User: The target is hydroxymyristoyl-ACP dehydratase from Erwiniaceae.

Target sequence: MKPINPLVVATTSEKVVLILEVDGQLPWFDGHFPIQPILPAVAQIDWVMHYAMHYLTVGYQFSSLVQVKFQKPLLPDTRVQLSLHWHVDSHLLTFHFEHYRQQDEAERQSISQGKIRLCPIG

Starting minibinder: EFKFYFPVLTKDGKIKEVKIGKLPGVKFEDVEDITFDGEENTVDVNFKDGRTIRYNVDDLLKAHDKAIN

Folding the sequences together gives this model.
């Protein structure tokens, strides 16, 4: 199952910023959970790795979770920003999911953030 | 009825989602964040009033496996 097509806001060799329109009918919400749908934490990590391997970390694969912080649930039918930063020298990928707010850009509500160690494929 | 599902790294290198639900005296509105630390192998529930409850990942996995039997 492939993640949604993003709007690419910015990209360099080390950073990418994506806007994701999270449709509540996406299969990741099926059964998780009927009373209050939320994007599973493992899916958030899977999305991060999918986009990172496409835009930033070609030739690298997941090695370990260094730290992951969850502050708010990622809700269906929302617009979110995903910021990725590939720290080439340390093989460290950092990510940040946050609510995208066009009207109040001075303050963004953080959903989750973390640090992932990668290693070369092969 | 708020439930937290949290990714952890198992000893065999797989990412597993562990439920941190039905914690006594814990309300979602009181929680500032939940933080997994891969070096310490811990999950911290950090409260807005500054209080922290620390869980060891191995204990969470054991309790999780027991609950689904």
């Amino acid at each position: 199952m492939k993640p949604i097509n993003p709007l690419v806001v910015a990209t360099t060799s080390e950073k990418v910023v994506l806007i994701l329109e999270v449709d509540g009918q996406l299969p990741w919400f099926d059964g998780h959970f009927p009373i209050q749908p939320i994007l599973p934490a493992v899916a958030q990590i899977d999305w991060v790795m999918h986009y990172a391997m496409h835009y930033l970390t070609v030739g690298y694969q997941f090695s370990s979770l260094v730290q992951v912080k969850f502050q708010k649930p990622l809700l269906p039918d929302t617009r979110v920003q995903l910021s990725l930063h590939w720290h080439v020298d340390s093989h460290l990928l950092t990510f940040h999911f946050e609510h995208y707010r066009q009207q109040d850009e001075a303050e963004r509500q953080s959903i989750s953030q973390g640090k992932i160690r990668l290693c070369p494929i092969g | 009825e708020f439930k937290f599902y949290f990714p952890v790294l198992t000893k065999d290198g797989k990412i597993k989602e562990v439920k941190i639900g039905k914690l006594p005296g814990v309300k979602f509105e009181d929680v500032e964040d939940i933080t997994f630390d891969g070096e310490e192998n811990t999950v911290d529930v950090n409260f807005k009033d500054g209080r922290t409850i620390r869980y060891n990942v191995d204990d969470l996995l054991k309790a999780h496996d027991k609950a689904i039997n």

Expert: Every structure here, and every gain, loss or neutral effect, is computed rather than measured.

User: What happens with proline in place of the binder's Phe2 and leucine in place of Phe4?

Expert: Predicted affinity is about the same. Neither loop phenylalanine has a steady target contact to lose. Pro2 meets target Gln36, while Leu4 finds no lasting partner.

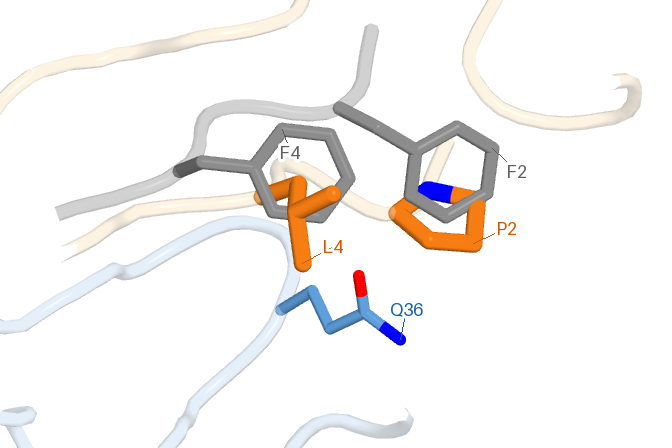
Pro2 and Leu4 with target Gln36; old side chains are gray, new ones orange and target residues blue. Only one of the repeated predictions is pictured each time, with dashes for its possible hydrogen bonds; only those that persist from model to model count as bonds in the text.

User: And isoleucine in place of Tyr5, with aspartate in place of Glu17?

Expert: Little change in affinity is expected. In the first strand, Ile5 keeps tyrosine's contact with target Phe33 and adds His32. In the second, the shorter Asp17 stays against target Val42 but loses the hydrogen bond to Ala41's backbone.

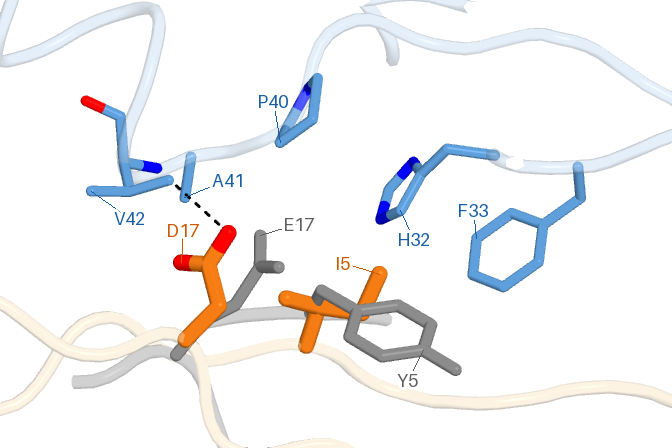
Ile5 and Asp17 with target His32, Phe33, Ala41 and Val42.

User: What about alanine in place of Pro7?

Expert: This substitution is expected to reduce affinity. The first-strand proline rests against target Ala41 and Phe70, whereas alanine reaches only Ala41. Losing nonpolar contact with the aromatic ring may be the cost.

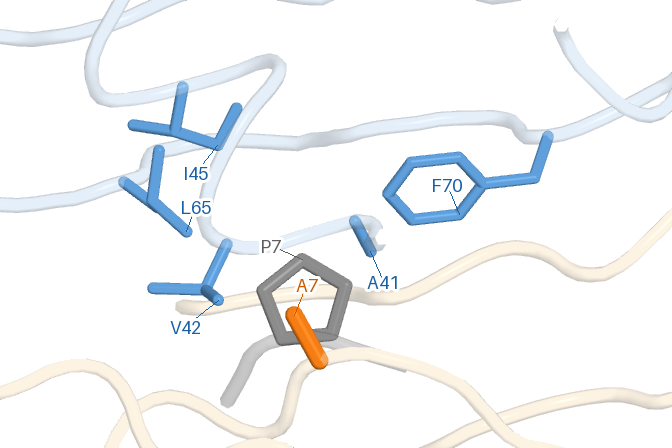
Ala7 with target Ala41 and Phe70.

User: Arginine in place of Ile15, and leucine in place of Ile34?

Expert: The pair brings a predicted loss. Second-strand residue 15 trades packing on target Phe62 for a salt bridge to Asp46, and binder Leu9 leaves target Phe62 and Ser64. Third-strand Leu34 keeps its backbone bond to target Phe70. A charge may suit the Phe62 patch poorly, though either substitution could be responsible.

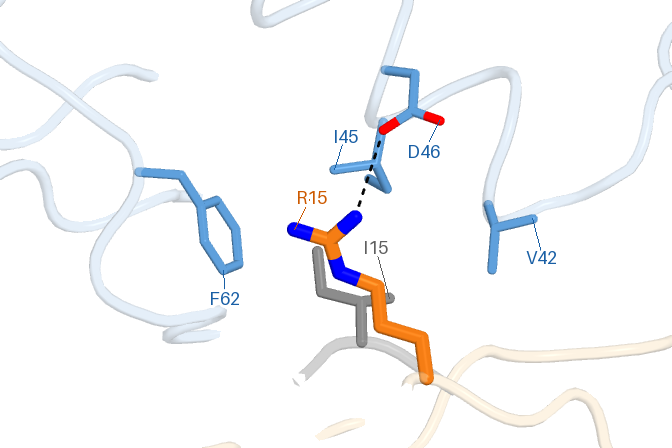
Arg15 with target Asp46 and Phe62.

User: How does valine in place of Ile15 fare with asparagine in place of Phe36?

Expert: The predicted loss is large, and no reliable bound arrangement emerges. In the parent sequence, Ile15 covers target Phe62, while third-strand Phe36 lies against target Leu65 and bonds to Val68's backbone. Shrinking one side chain and making the other polar plausibly removes too much hydrophobic surface.

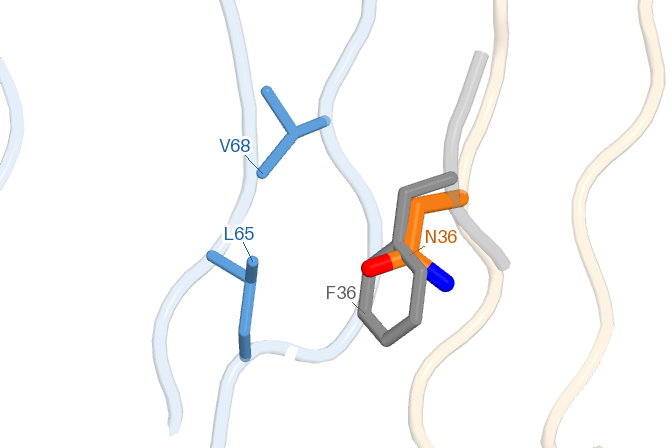
Asn36 with target Leu65 and Val68.

User: Alanine in place of Glu1?

Expert: The predicted effect is neutral. The terminal glutamate only grazes target Ile35, and alanine makes no steady contact, so little seems at stake.

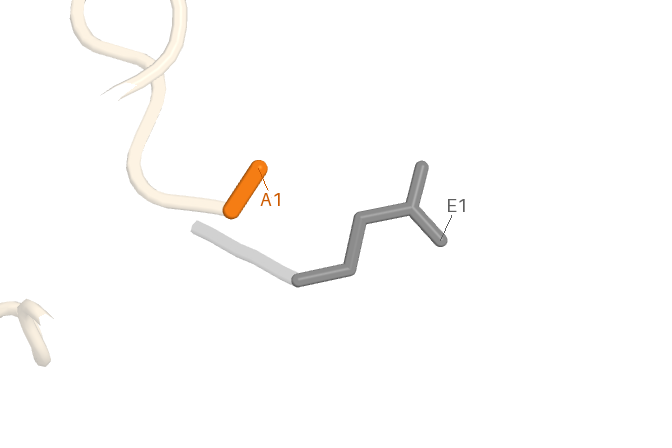
Ala1, with the old binder overlaid on the new pose and no target residue close enough to draw.

User: What about valine in place of Pro7, isoleucine in place of Leu9 and leucine in place of Ile34?

Expert: Together they are expected to reduce affinity sharply, leaving the pose uncertain. The original residues meet target Ala41 and Phe70 (Pro7), Phe62 and Ser64 (Leu9), and Phe70's backbone (Ile34). All the replacements are nonpolar, so shape may be the problem, but no single cause can be assigned.

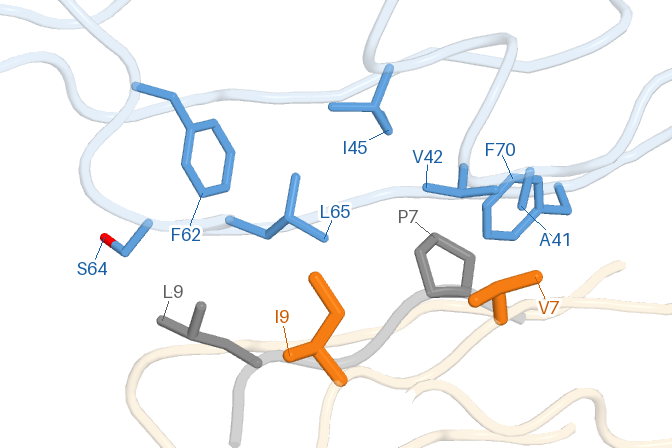
Val7 and Ile9 with target Ala41, Phe62, Ser64 and Phe70.

User: Leucine in place of Ile15, with aspartate in place of Glu17?

Expert: Affinity is expected to hold steady. Leu15 keeps target Phe62 and adds Ile45 and Leu65, consistent with a hydrophobic patch. Asp17 bonds to the backbone of target Val42 instead of Ala41.

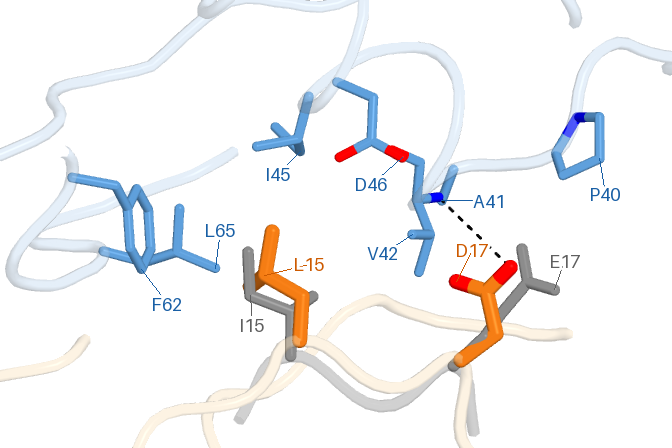
Leu15 and Asp17 with target Ala41, Val42, Ile45, Phe62 and Leu65.

User: And valine in place of Ile34?

Expert: No real change is predicted. The bond to target Phe70 runs from backbone to backbone, and valine, which suits strands as isoleucine does, preserves it.

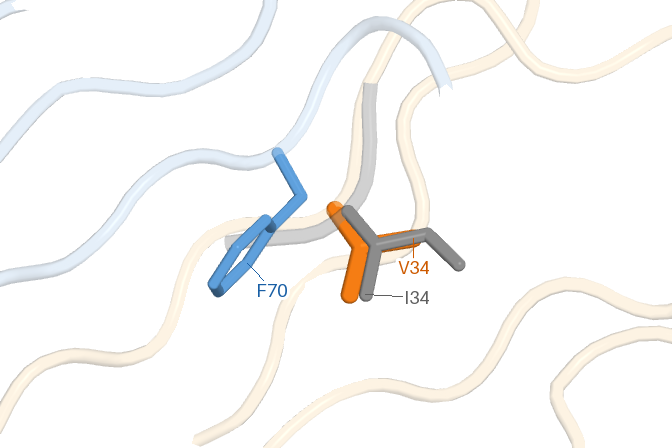
Val34 with target Phe70.

User: What does a step with glutamine in place of Leu9, arginine in place of Lys16 and aspartate in place of Glu17 do?

Expert: It is expected to enhance affinity, and this design becomes the parent sequence. Gln9 gives up target Phe62, stays against Ser64 and hydrogen-bonds to Leu65's backbone, which leucine's side chain cannot do. Arg16 loses lysine's faint touch on target Val42, and Asp17 retains the bond to Ala41. Binder Phe4 also settles against target Phe70 and Lys72. Glutamine's bond is a plausible contributor, but the substitutions share the credit.

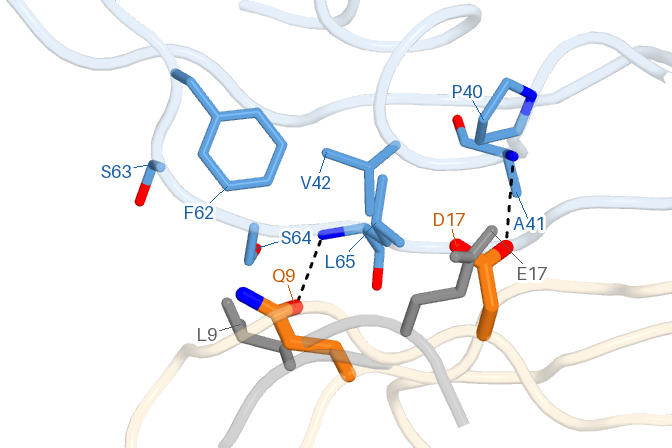
Gln9 and Asp17 with target Ala41, Phe62, Ser64 and Leu65.

User: Glutamine in place of Glu39?

Expert: Predicted affinity hardly moves. This loop residue loses its salt bridge to target Arg117 and most of its contact with Val66, suggesting that the charge pair contributes little.

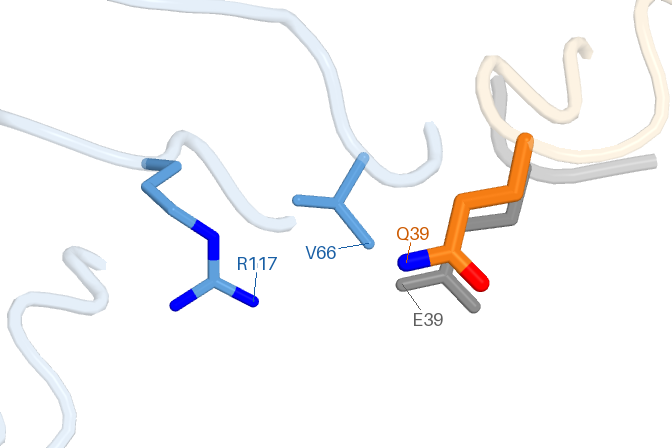
Gln39 with target Val66 and Arg117.

User: And proline in place of Phe2 on its own?

Expert: This gives a predicted gain and is carried forward. Position 2 loses its contact with target Gln36, but binder Tyr5 gains a hydrogen bond to target His32 and packs against His32 and Pro40. The benefit may be indirect and depend on context, since Pro2 was neutral alongside Leu4 in the starting sequence.

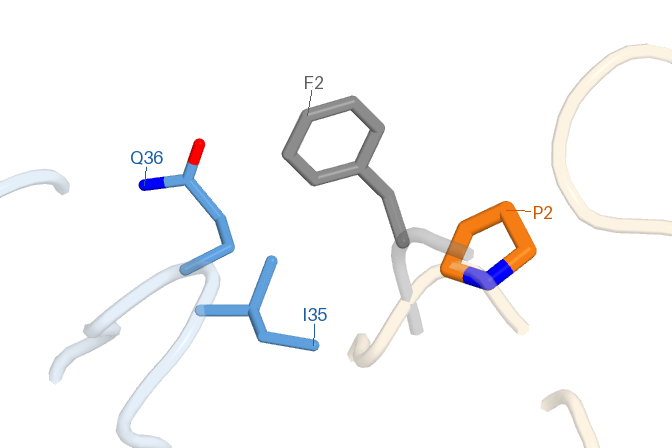
Pro2 with target Ile35 and Gln36.

User: Glutamate in place of Phe4?

Expert: A loss is predicted. The phenylalanine now lies against target Phe70, Lys72 and Pro73, while glutamate merely brushes Ile38. Binder Tyr5 also loses target His32 and Pro40. A charged side chain probably cannot replace the ring on this largely nonpolar surface.

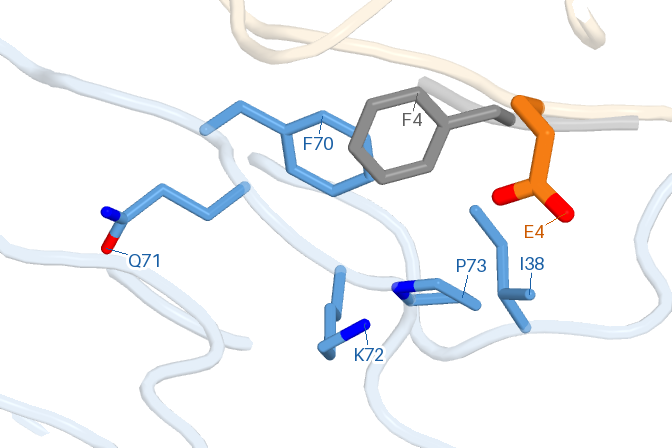
Glu4 with target Ile38, Phe70, Lys72 and Pro73.

User: How about tyrosine in place of Phe6 and methionine in place of Asp37?

Expert: The pair is expected to reduce affinity greatly. First-strand Tyr6 keeps target Phe70 and adds a hydrogen bond to Val68's backbone, while Met37, like aspartate, only skims target Val66 and Gln67. Binder Tyr5 loses target His32 and Ile38. The added hydroxyl might disturb the neighbouring strand pairing, but the contacts do not clearly explain so large a loss.

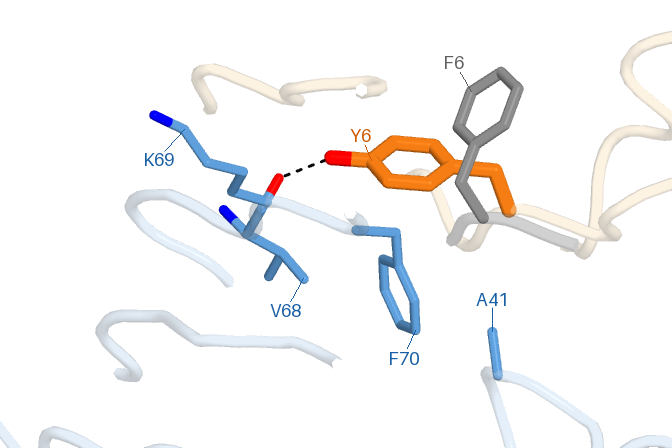
Tyr6 with target Val68 and Phe70.

User: Aspartate in place of Lys3, with valine in place of Ile34?

Expert: Predicted affinity rises, and both substitutions join the parent sequence. Loop residue 3 exchanges packing on target Phe33 for a glancing contact with Ile38, and Val34 keeps the backbone bond to target Phe70. Valine alone was neutral in an earlier background, which hints at aspartate or the combination. The contacts offer no explanation.

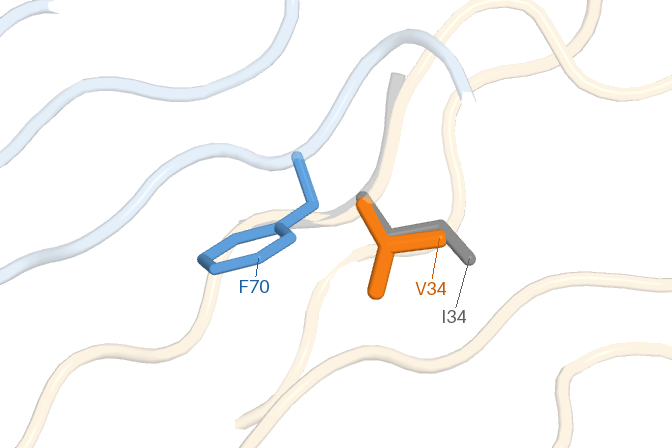
Val34 with target Phe70.

User: Methionine in place of Gln9, and glutamate in place of Ile15?

Expert: The result is a large predicted loss. Gln9 by now packs against target Phe62 and Ser64 and bonds to the backbones of Ser63 and Leu65; methionine holds none of these. Glu15 keeps target Val42 but loses Phe62 and Leu65. Removing polar anchors and putting a charge on a hydrophobic patch could both matter.

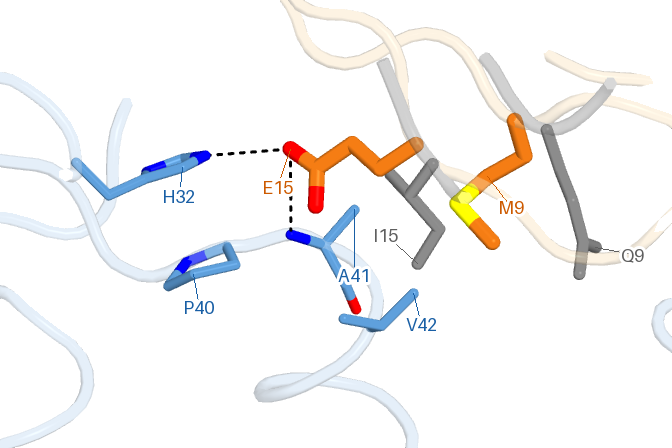
Met9 and Glu15 with target Ala41 and Val42, the old binder overlaid on the new pose.

User: What about alanine in place of Pro7, tyrosine in place of Phe36 and valine in place of Leu60?

Expert: This step is expected to leave affinity about level. Ala7 loses target Ala41, Leu65 and Val68 but keeps Phe70, perhaps explaining why it is tolerated here and was not earlier. Tyr36 loses packing on target Val68 while retaining that backbone bond and the Leu65 contact. Helix position 60 has no steady target contact either way.

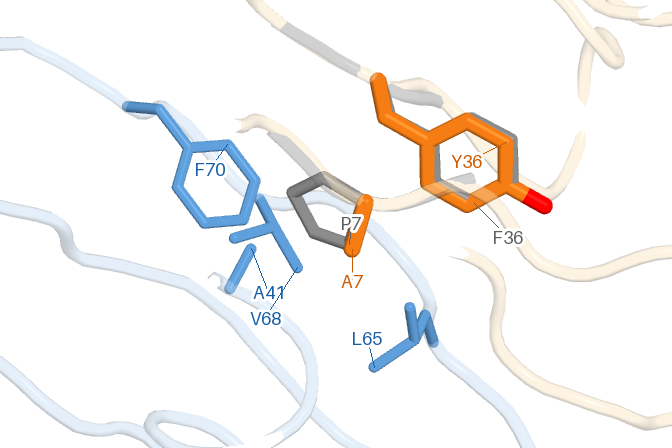
Ala7 and Tyr36 with target Ala41, Leu65, Val68 and Phe70.

User: Which design is best overall, and what does this target want?

Expert: The best carries Pro2, Asp3, Gln9, Arg16, Asp17 and Val34, with a large predicted gain over the start and a confidently modelled interface.

Final sequence: EPDFYFPVQTKDGKIRDVKIGKLPGVKFEDVEDVTFDGEENTVDVNFKDGRTIRYNVDDLLKAHDKAIN

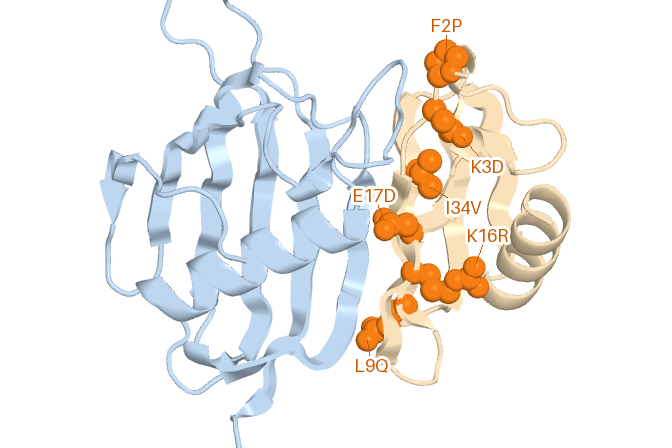
The final complex, with the target pale blue, the binder pale orange and changed side chains as orange spheres.

The predictions favor a binder that pairs with the target's strand, through backbone bonds from binder positions 34, 36 and 38 to target Phe70, Val68 and Val66. Isoleucine or valine serves at 34, and an aromatic ring at 36 covers target Leu65.

Around that pairing, they favor nonpolar packing: binder Phe4, Phe6 and Pro7 against target Phe70, and isoleucine or leucine at 15 against target Phe62 and Leu65. Polar groups appear useful where they find hydrogen-bond partners: binder Gln9 with the backbone of target Ser63 and Leu65, an acid at 17 with that of target Ala41, and Tyr5 with target His32.

They disfavor glutamate at binder position 4. Charges at 15, asparagine at 36, tyrosine at 6 and the valine 7 and isoleucine 9 pair also warrant caution, although each appears only alongside other substitutions. An added salt bridge or hydrogen bond does not by itself ensure a predicted gain.